User: The target is a carrier domain-containing protein from Streptomycetaceae: MGTHDDGTWVEQFTQLWLEVLGVDSVTEHDDFFEIGGHSLAALRLASLIQRELEIAVDLQQVLANPRYGDLLAVAARAPRGPEAVSRVVTH

My starting design is a 94-residue minibinder: SEMREILKEFYEAIQGKGDFDDIINVFLRRVEKIASNIEIYKKEVEKDDFEEFVREYYENYYRKYGQEELKEVILQLFKIFLEDYYKEKEALRQ

A model of the two together, with the target as the first chain:
Amino acid sequence: MGTHDDGTWVEQFTQLWLEVLGVDSVTEHDDFFEIGGHSLAALRLASLIQRELEIAVDLQQVLANPRYGDLLAVAARAPRGPEAVSRVVTH
Amino acid sequence: SEMREILKEFYEAIQGKGDFDDIINVFLRRVEKIASNIEIYKKEVEKDDFEEFVREYYENYYRKYGQEELKEVILQLFKIFLEDYYKEKEALRQ
């Protein structure tokens, strides 16, 4: 039942990425901005990751890590839970 | 430049605001107006939940750090959006 062991949270993360970008599949090297993303879509993705997964990935981290695999790695290391998502990463 | 003046006007518009809703409404009105000119941004701002996502995301900043931090981070997003917008606008003209 590990939340970081590629179980349900990784599948959910992937679905959020796909939904925000309106695409059917993703590979590790797909770049968010090259396949149609932009700053407003990045805000939506960060918001959904925080709301749906309670993973503390903020907008700046999405902007700095546009490749799917890089952002997934950021999310894997990020703080979890409702208290974590109420904090600004650069506090 | 046009972008610089739009950014300056946005900065000035939020400086006098002391209420979360007022600050966010300035952002939303300006972004929605500009975004309507280019299809990829128009599609995002026309989603039923776009305003909800913006408010939800930045409410945490406001609750945690207050209005001055909110003004700073929302200004940063507006600037990034303008940079995206003008880059896309130029690409479409070529």

Where do they meet?

Expert: On a mostly helical patch of the target. Binder Val31, Tyr57, Tyr58, Leu77 and Phe81 cover the target's hydrophobic Leu40, Leu43 and Leu59. Binder Glu44 and Asp49 form salt bridges with target Arg44, as Glu52 and Glu56 do with target Arg51. Binder Ile40 and Tyr41 lie against target His38, and binder Asp84 hydrogen-bonds to target Ser39. These structures are modelled, so every binding effect here is a prediction, not a measurement.

Each mutant adds binder substitutions to the running best, initially your starting design, and only a predicted improvement is carried forward.

User: What is the expected binding outcome of Tyr57Asn?

Expert: Probably unchanged binding. The tyrosine, in helix 4, touches target Leu43, Ser47, Gln50 and Leu59 and hydrogen-bonds to the Leu59 backbone. Asparagine instead bonds to target Ser47, the pose shifts, and binder Ile80 reaches target Leu63. These new contacts may offset the missing ring.

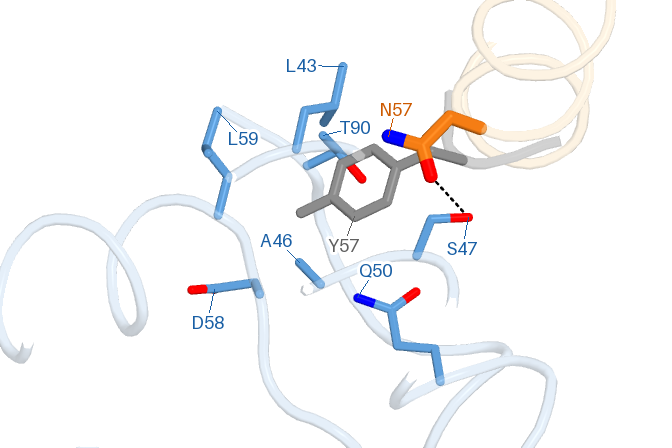
Tyr57Asn, with the old side chain gray, the new one orange, and target residues including Leu43, Ser47 and Leu59 blue. Here and below, any dashes link polar atoms that lie close in one sampled model; the text follows the consensus of the predictions, so the two can differ.

User: Should I prioritize Ile40Tyr + Asp84Asn when choosing which binders to make?

Expert: No, predicted binding falls sharply. Tyr40 in helix 3 still touches target His38. In helix 5, Asn84 keeps the hydrogen bond to the backbone of target Ser39 but loses the one to its side chain. That serine may prefer a charged acceptor, though neither substitution is tested alone.

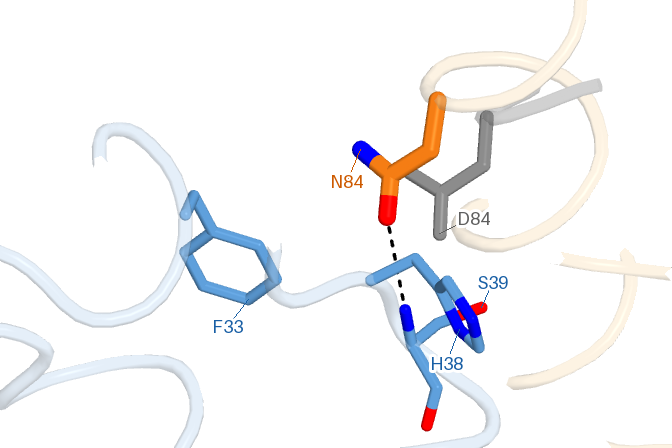
Asp84Asn beside target Phe33, His38 and Ser39.

User: Claim: Tyr57Thr + Tyr65Leu and the running best bind about equally. True or false?

Expert: False; the mutant is predicted to bind worse. Thr57 touches target Leu43 and bonds to Ser47 but gives up Gln50 and Leu59. Further along binder helix 4, Leu65 gains a contact with target Thr90. Since asparagine is tolerated at position 57, losing the ring is not a sufficient explanation.

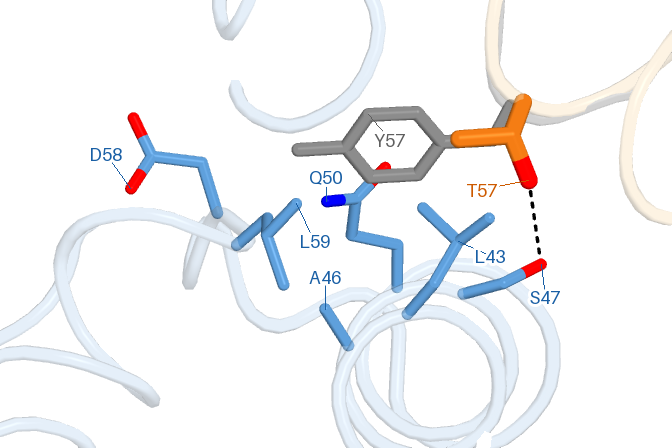
Tyr57Thr among target Leu43, Ser47, Gln50 and Leu59.

User: Characterise the binding outcome of Val54Arg + Glu56Lys.

Expert: Severely impaired binding is predicted, with no reliable placement on the target. In helix 4, Val54 only grazes target Leu43, while Glu56 pairs with target Arg51. Both replacements bring positive charge toward an arginine-bearing surface, so repulsion is plausible.

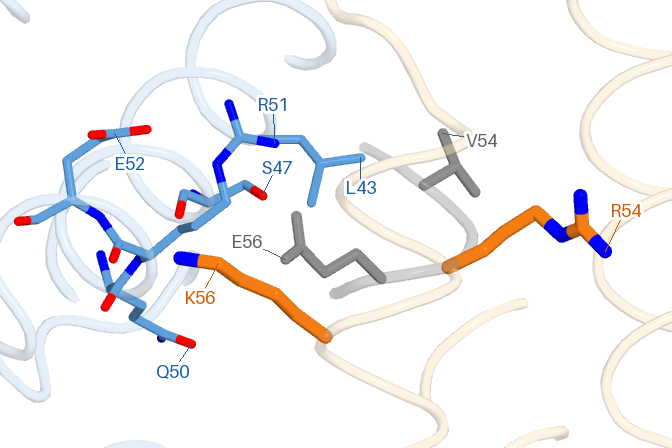
Val54Arg + Glu56Lys laid onto the earlier pose, near target Leu43, Ser47 and Arg51.

User: What is the expected outcome of Glu44Arg?

Expert: Probably much diminished binding. This helix 3 glutamate rests against target His38, Leu40 and Arg44, forming a salt bridge with the last. The mutant has no dependable pose, likely because reversing the charge turns that attraction into repulsion.

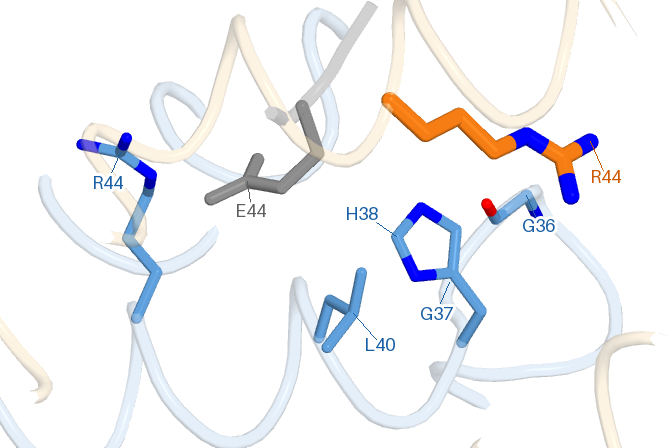
Glu44Arg superimposed on the earlier pose, near target His38, Leu40 and Arg44.

User: Should I prioritize Tyr41Lys + Glu56Leu?

Expert: No, computed binding drops steeply, and the docking becomes uncertain. The pair removes a helix 3 ring from target His38 and a helix 4 salt bridge from target Arg51. Either loss, or the added positive charge, could be responsible.

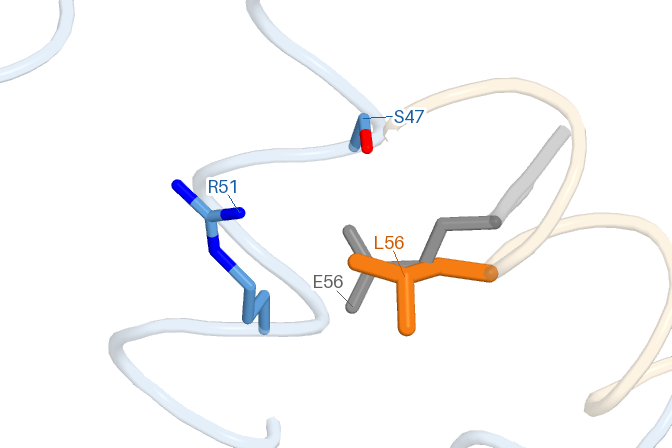
Glu56Leu overlaid on the earlier pose, beside target Ser47 and Arg51.

User: Claim: Glu44Asp + Phe81Tyr binds about as well as the running best. True or false?

Expert: False; it is predicted to bind far worse, with no convincing bound arrangement. Aspartate keeps the charge but has less reach toward target Arg44. Tyrosine adds a hydroxyl to the helix 5 ring that covers target Leu40. Length or polarity may matter, but this pair cannot separate them.

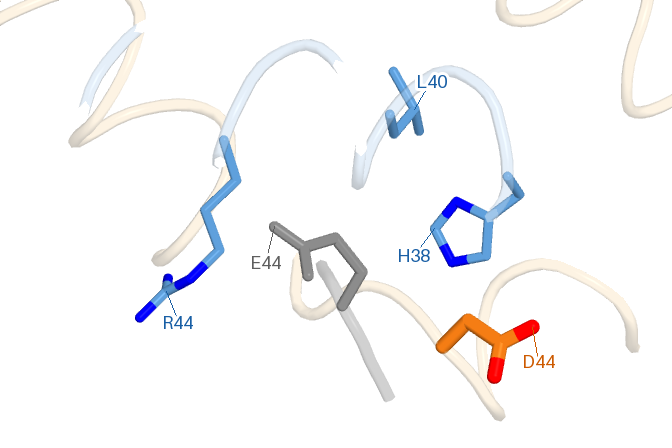
Glu44Asp with target His38, Leu40 and Arg44.

User: Characterise the outcome of Val31Gln.

Expert: Binding is expected to be greatly impaired. Val31, in helix 2, sits against target Leu40, and with glutamine the binder cannot be placed with confidence. A longer, polar side chain probably suits this hydrophobic contact poorly.

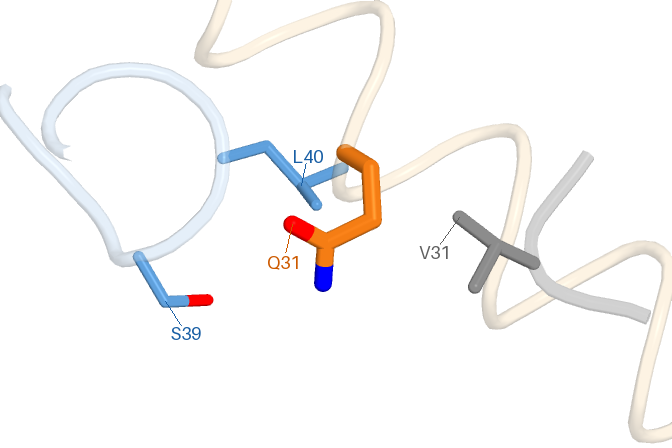
Val31Gln laid onto the earlier pose, next to target Ser39 and Leu40.

User: What should I expect from Ile40Met + Glu52Gln?

Expert: Probably unchanged binding. Met40 stays against target His38 and adds a backbone hydrogen bond to it, while Gln52 in helix 4 gives up a salt bridge with target Arg51. The effects may cancel, or both may be small.

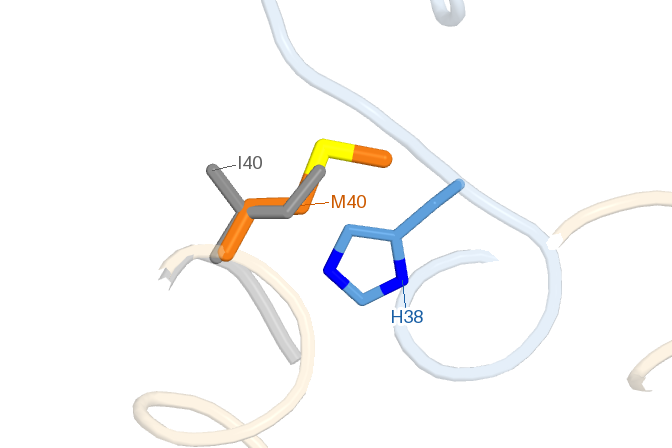
Ile40Met beside target His38.

User: Does Lys47Tyr + Glu56Asp deserve priority?

Expert: No, predicted binding falls. In a binder loop, Tyr47 replaces a positive charge near target Arg44 with a packing contact, which looks helpful. Asp56 keeps the salt bridge to target Arg51 but no longer lies against it. The shorter acid may cost more than the tyrosine gains, though their effects are not separated.

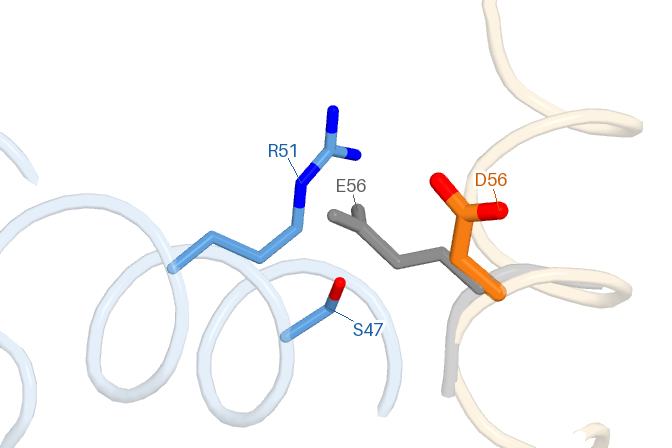
Glu56Asp near target Ser47 and Arg51.

User: Claim: Tyr57Phe and the running best bind about equally. True or false?

Expert: False; predicted binding is far worse, and no trustworthy pose emerges. Phenylalanine lacks the hydroxyl that presumably bonds to the backbone of target Leu59. Yet asparagine loses that bond without penalty. Perhaps a ring here needs its polar anchor, whereas a small polar residue can find another arrangement.

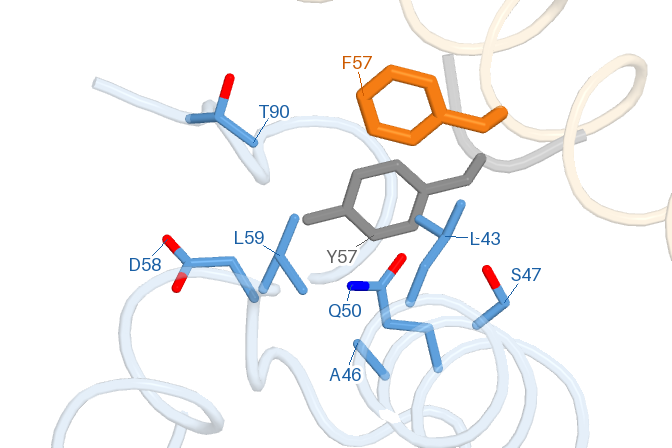
Tyr57Phe among target Leu43, Ser47, Gln50 and Leu59.

User: Characterise the binding outcome of Tyr58Arg.

Expert: Modelled binding is heavily impaired, and the pose is unresolved. Tyr58 in helix 4 covers target Leu43. Arginine probably fares badly because it puts a charge against that hydrophobic side chain.

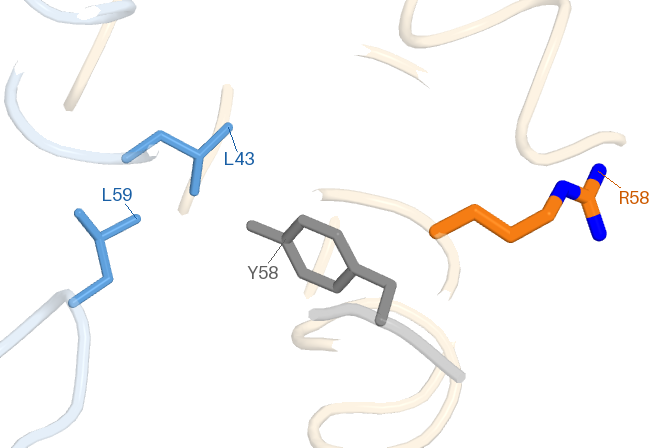
Tyr58Arg with target Leu43 and Leu59.

User: What is the expected binding outcome of Leu77Tyr?

Expert: Probably improved binding, making this the running best. In helix 5, tyrosine keeps leucine's contacts with target Leu43 and Leu59, reaches target Ser39, and hydrogen-bonds to the backbone of Ser39 and Leu40. Binder Tyr41 also gains contact with target Leu40. The ring seems to preserve the hydrophobic cover while its hydroxyl adds a polar anchor.

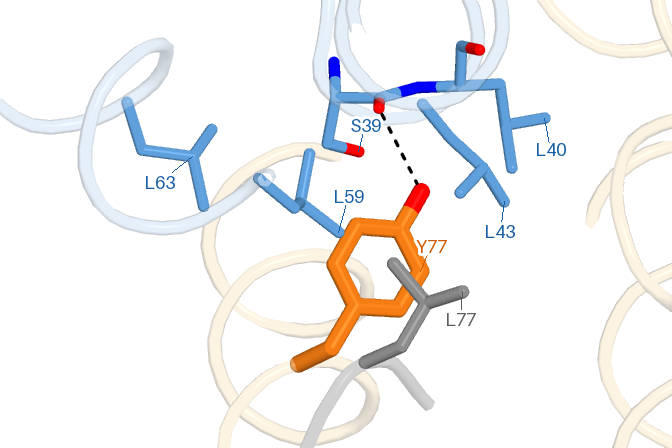
Leu77Tyr among target Ser39, Leu40, Leu43 and Leu59.

User: Should I prioritize Arg30Ser + Glu59Lys on top of that?

Expert: Yes, predicted binding rises, and both are carried forward. Neither position 30 in helix 2 nor 59 in helix 4 makes a steady target contact, before or after. Elsewhere, binder Lys64 meets target Ser86, and binder Val31 leaves target Leu40. The contacts do not clearly explain the gain.

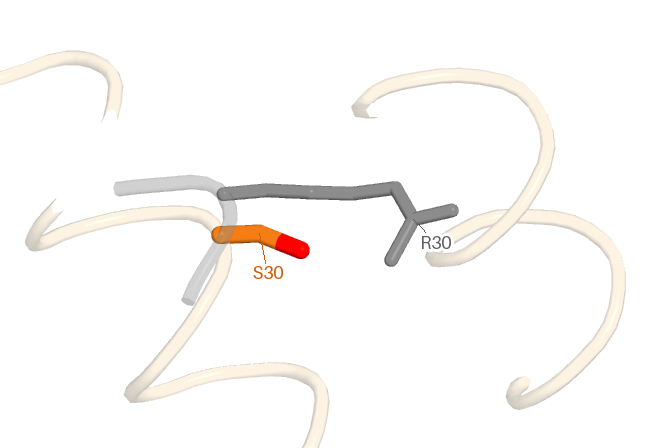
Arg30Ser, with no target residue close enough to be drawn.

User: Claim: Ala35Ser + Phe81Ile binds about as well as the running best. True or false?

Expert: False; it is computed to bind far worse. Position 35 in helix 2 still only brushes target Leu40, and Ile81 still touches that leucine. However, binder Tyr77 loses its bond to the Leu40 backbone, and binder Phe53 its backbone bond to target Ser47. Altered packing around the leucine may disturb the wider interface.

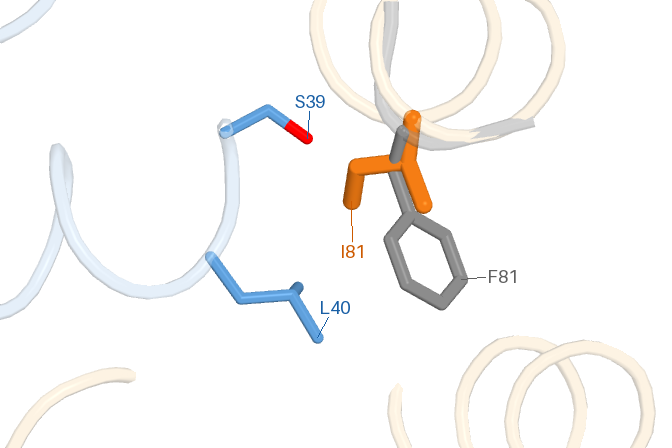
Phe81Ile beside target Ser39 and Leu40.

User: Characterise the outcome of Tyr57Trp + Arg63Lys.

Expert: Strongly impaired binding is predicted. Trp57 keeps several of tyrosine's neighbours but loses target Leu43 and the bond to the Leu59 backbone. Binder Tyr58 also leaves target Leu43, suggesting that the larger ring displaces this part of helix 4. Lys63 drops arginine's contact with target Val88, which could contribute too.

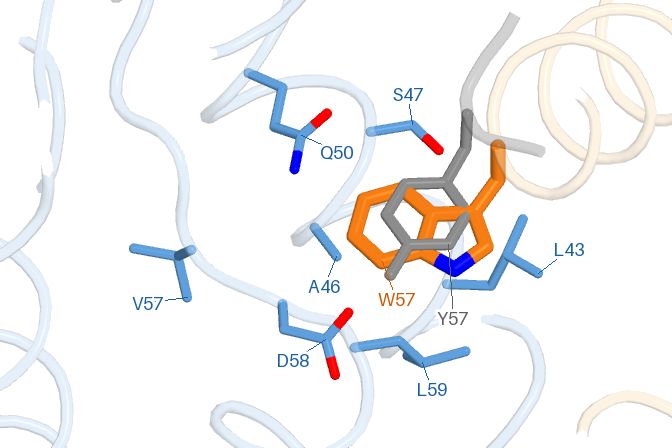
Tyr57Trp among target Leu43, Ser47, Gln50 and Leu59.

User: What is the expected outcome of Phe53Val + Asp84Glu?

Expert: Probably improved binding, so both join the running best. Val53 in helix 4 gives up target Leu48 and Arg51 but retains target Arg44 and the backbone bond to Ser47. Glu84 keeps both hydrogen bonds to target Ser39 and also reaches His38. Binder Val31 returns to target Leu40, and binder Asn60 bonds to target Gln50. The longer acid or the smaller hydrophobic residue may improve the fit; neither can be credited alone.

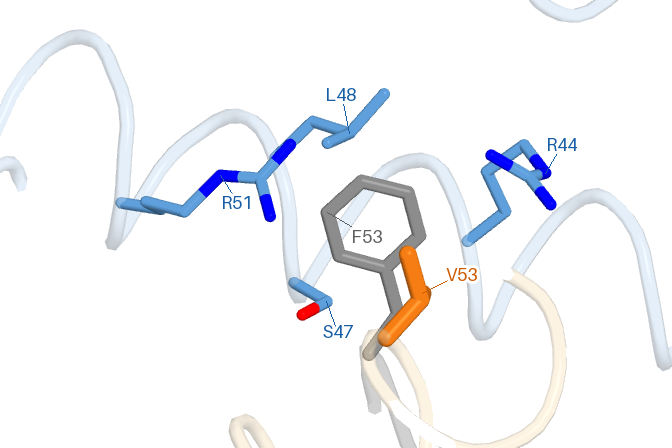
Phe53Val with target Arg44, Ser47, Leu48 and Arg51.

User: Should I prioritize Ile40Glu + Asn60Asp?

Expert: No, predicted binding falls. Glu40 hardly reaches target His38, where isoleucine rests. Asp60 in helix 4 gains a salt bridge with target Arg87 but loses the bond to target Gln50 and contacts with Val85 and Ser86. The new charge pair apparently does not repay the combined losses.

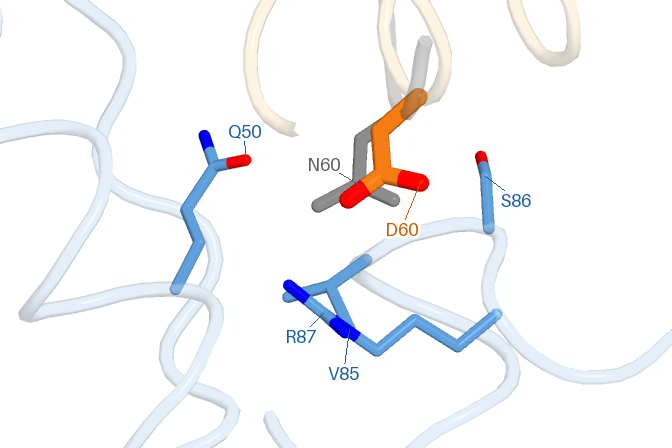
Asn60Asp near target Gln50, Val85, Ser86 and Arg87.

User: Which design is best overall?

Expert: The one carrying Arg30Ser + Phe53Val + Glu59Lys + Leu77Tyr + Asp84Glu. It is predicted to bind far better than the start, with a confidently modelled interface.

Its sequence is: SEMREILKEFYEAIQGKGDFDDIINVFLRSVEKIASNIEIYKKEVEKDDFEEVVREYYKNYYRKYGQEELKEVILQYFKIFLEEYYKEKEALRQ

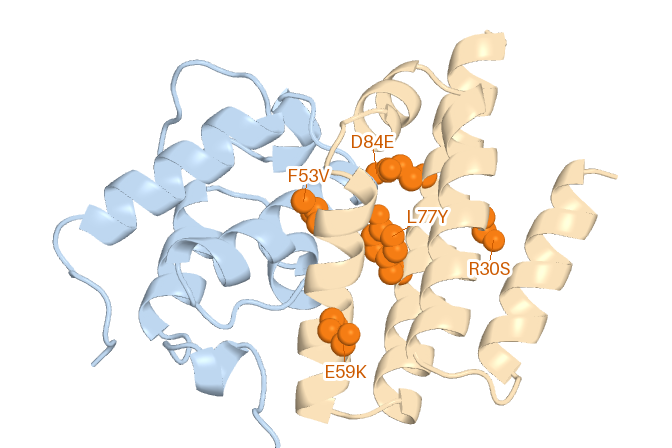
The final complex, with the target pale blue, the binder pale orange, and side chains that differ from the start as orange spheres.

User: What does this target want from a binder?

Expert: The predictions favor hydrophobic cover over target Leu40, Leu43 and Leu59, supplied by binder Val31, Tyr57, Tyr58, Tyr77 and Phe81. Tyrosine suits positions that can also bond to the target backbone, most clearly 77. At 57, asparagine is tolerated in the starting design, but phenylalanine is not.

Around that core, they favor acids: binder Glu44 and Glu56 facing target Arg44 and Arg51, and Glu84 at target Ser39. Glu84 is supported only together with Val53, and Ser30 only together with Lys59. Binder Ile40 and Tyr41 provide packing for target His38, and Asn60 a neutral partner for target Gln50.

The predictions argue against positive charge at binder positions 44 and 58 and a long polar residue at 31. With less certainty, since the evidence comes from pairs, they also argue against replacing Glu56 or Phe81, neutralizing position 84, or enlarging the ring at 57.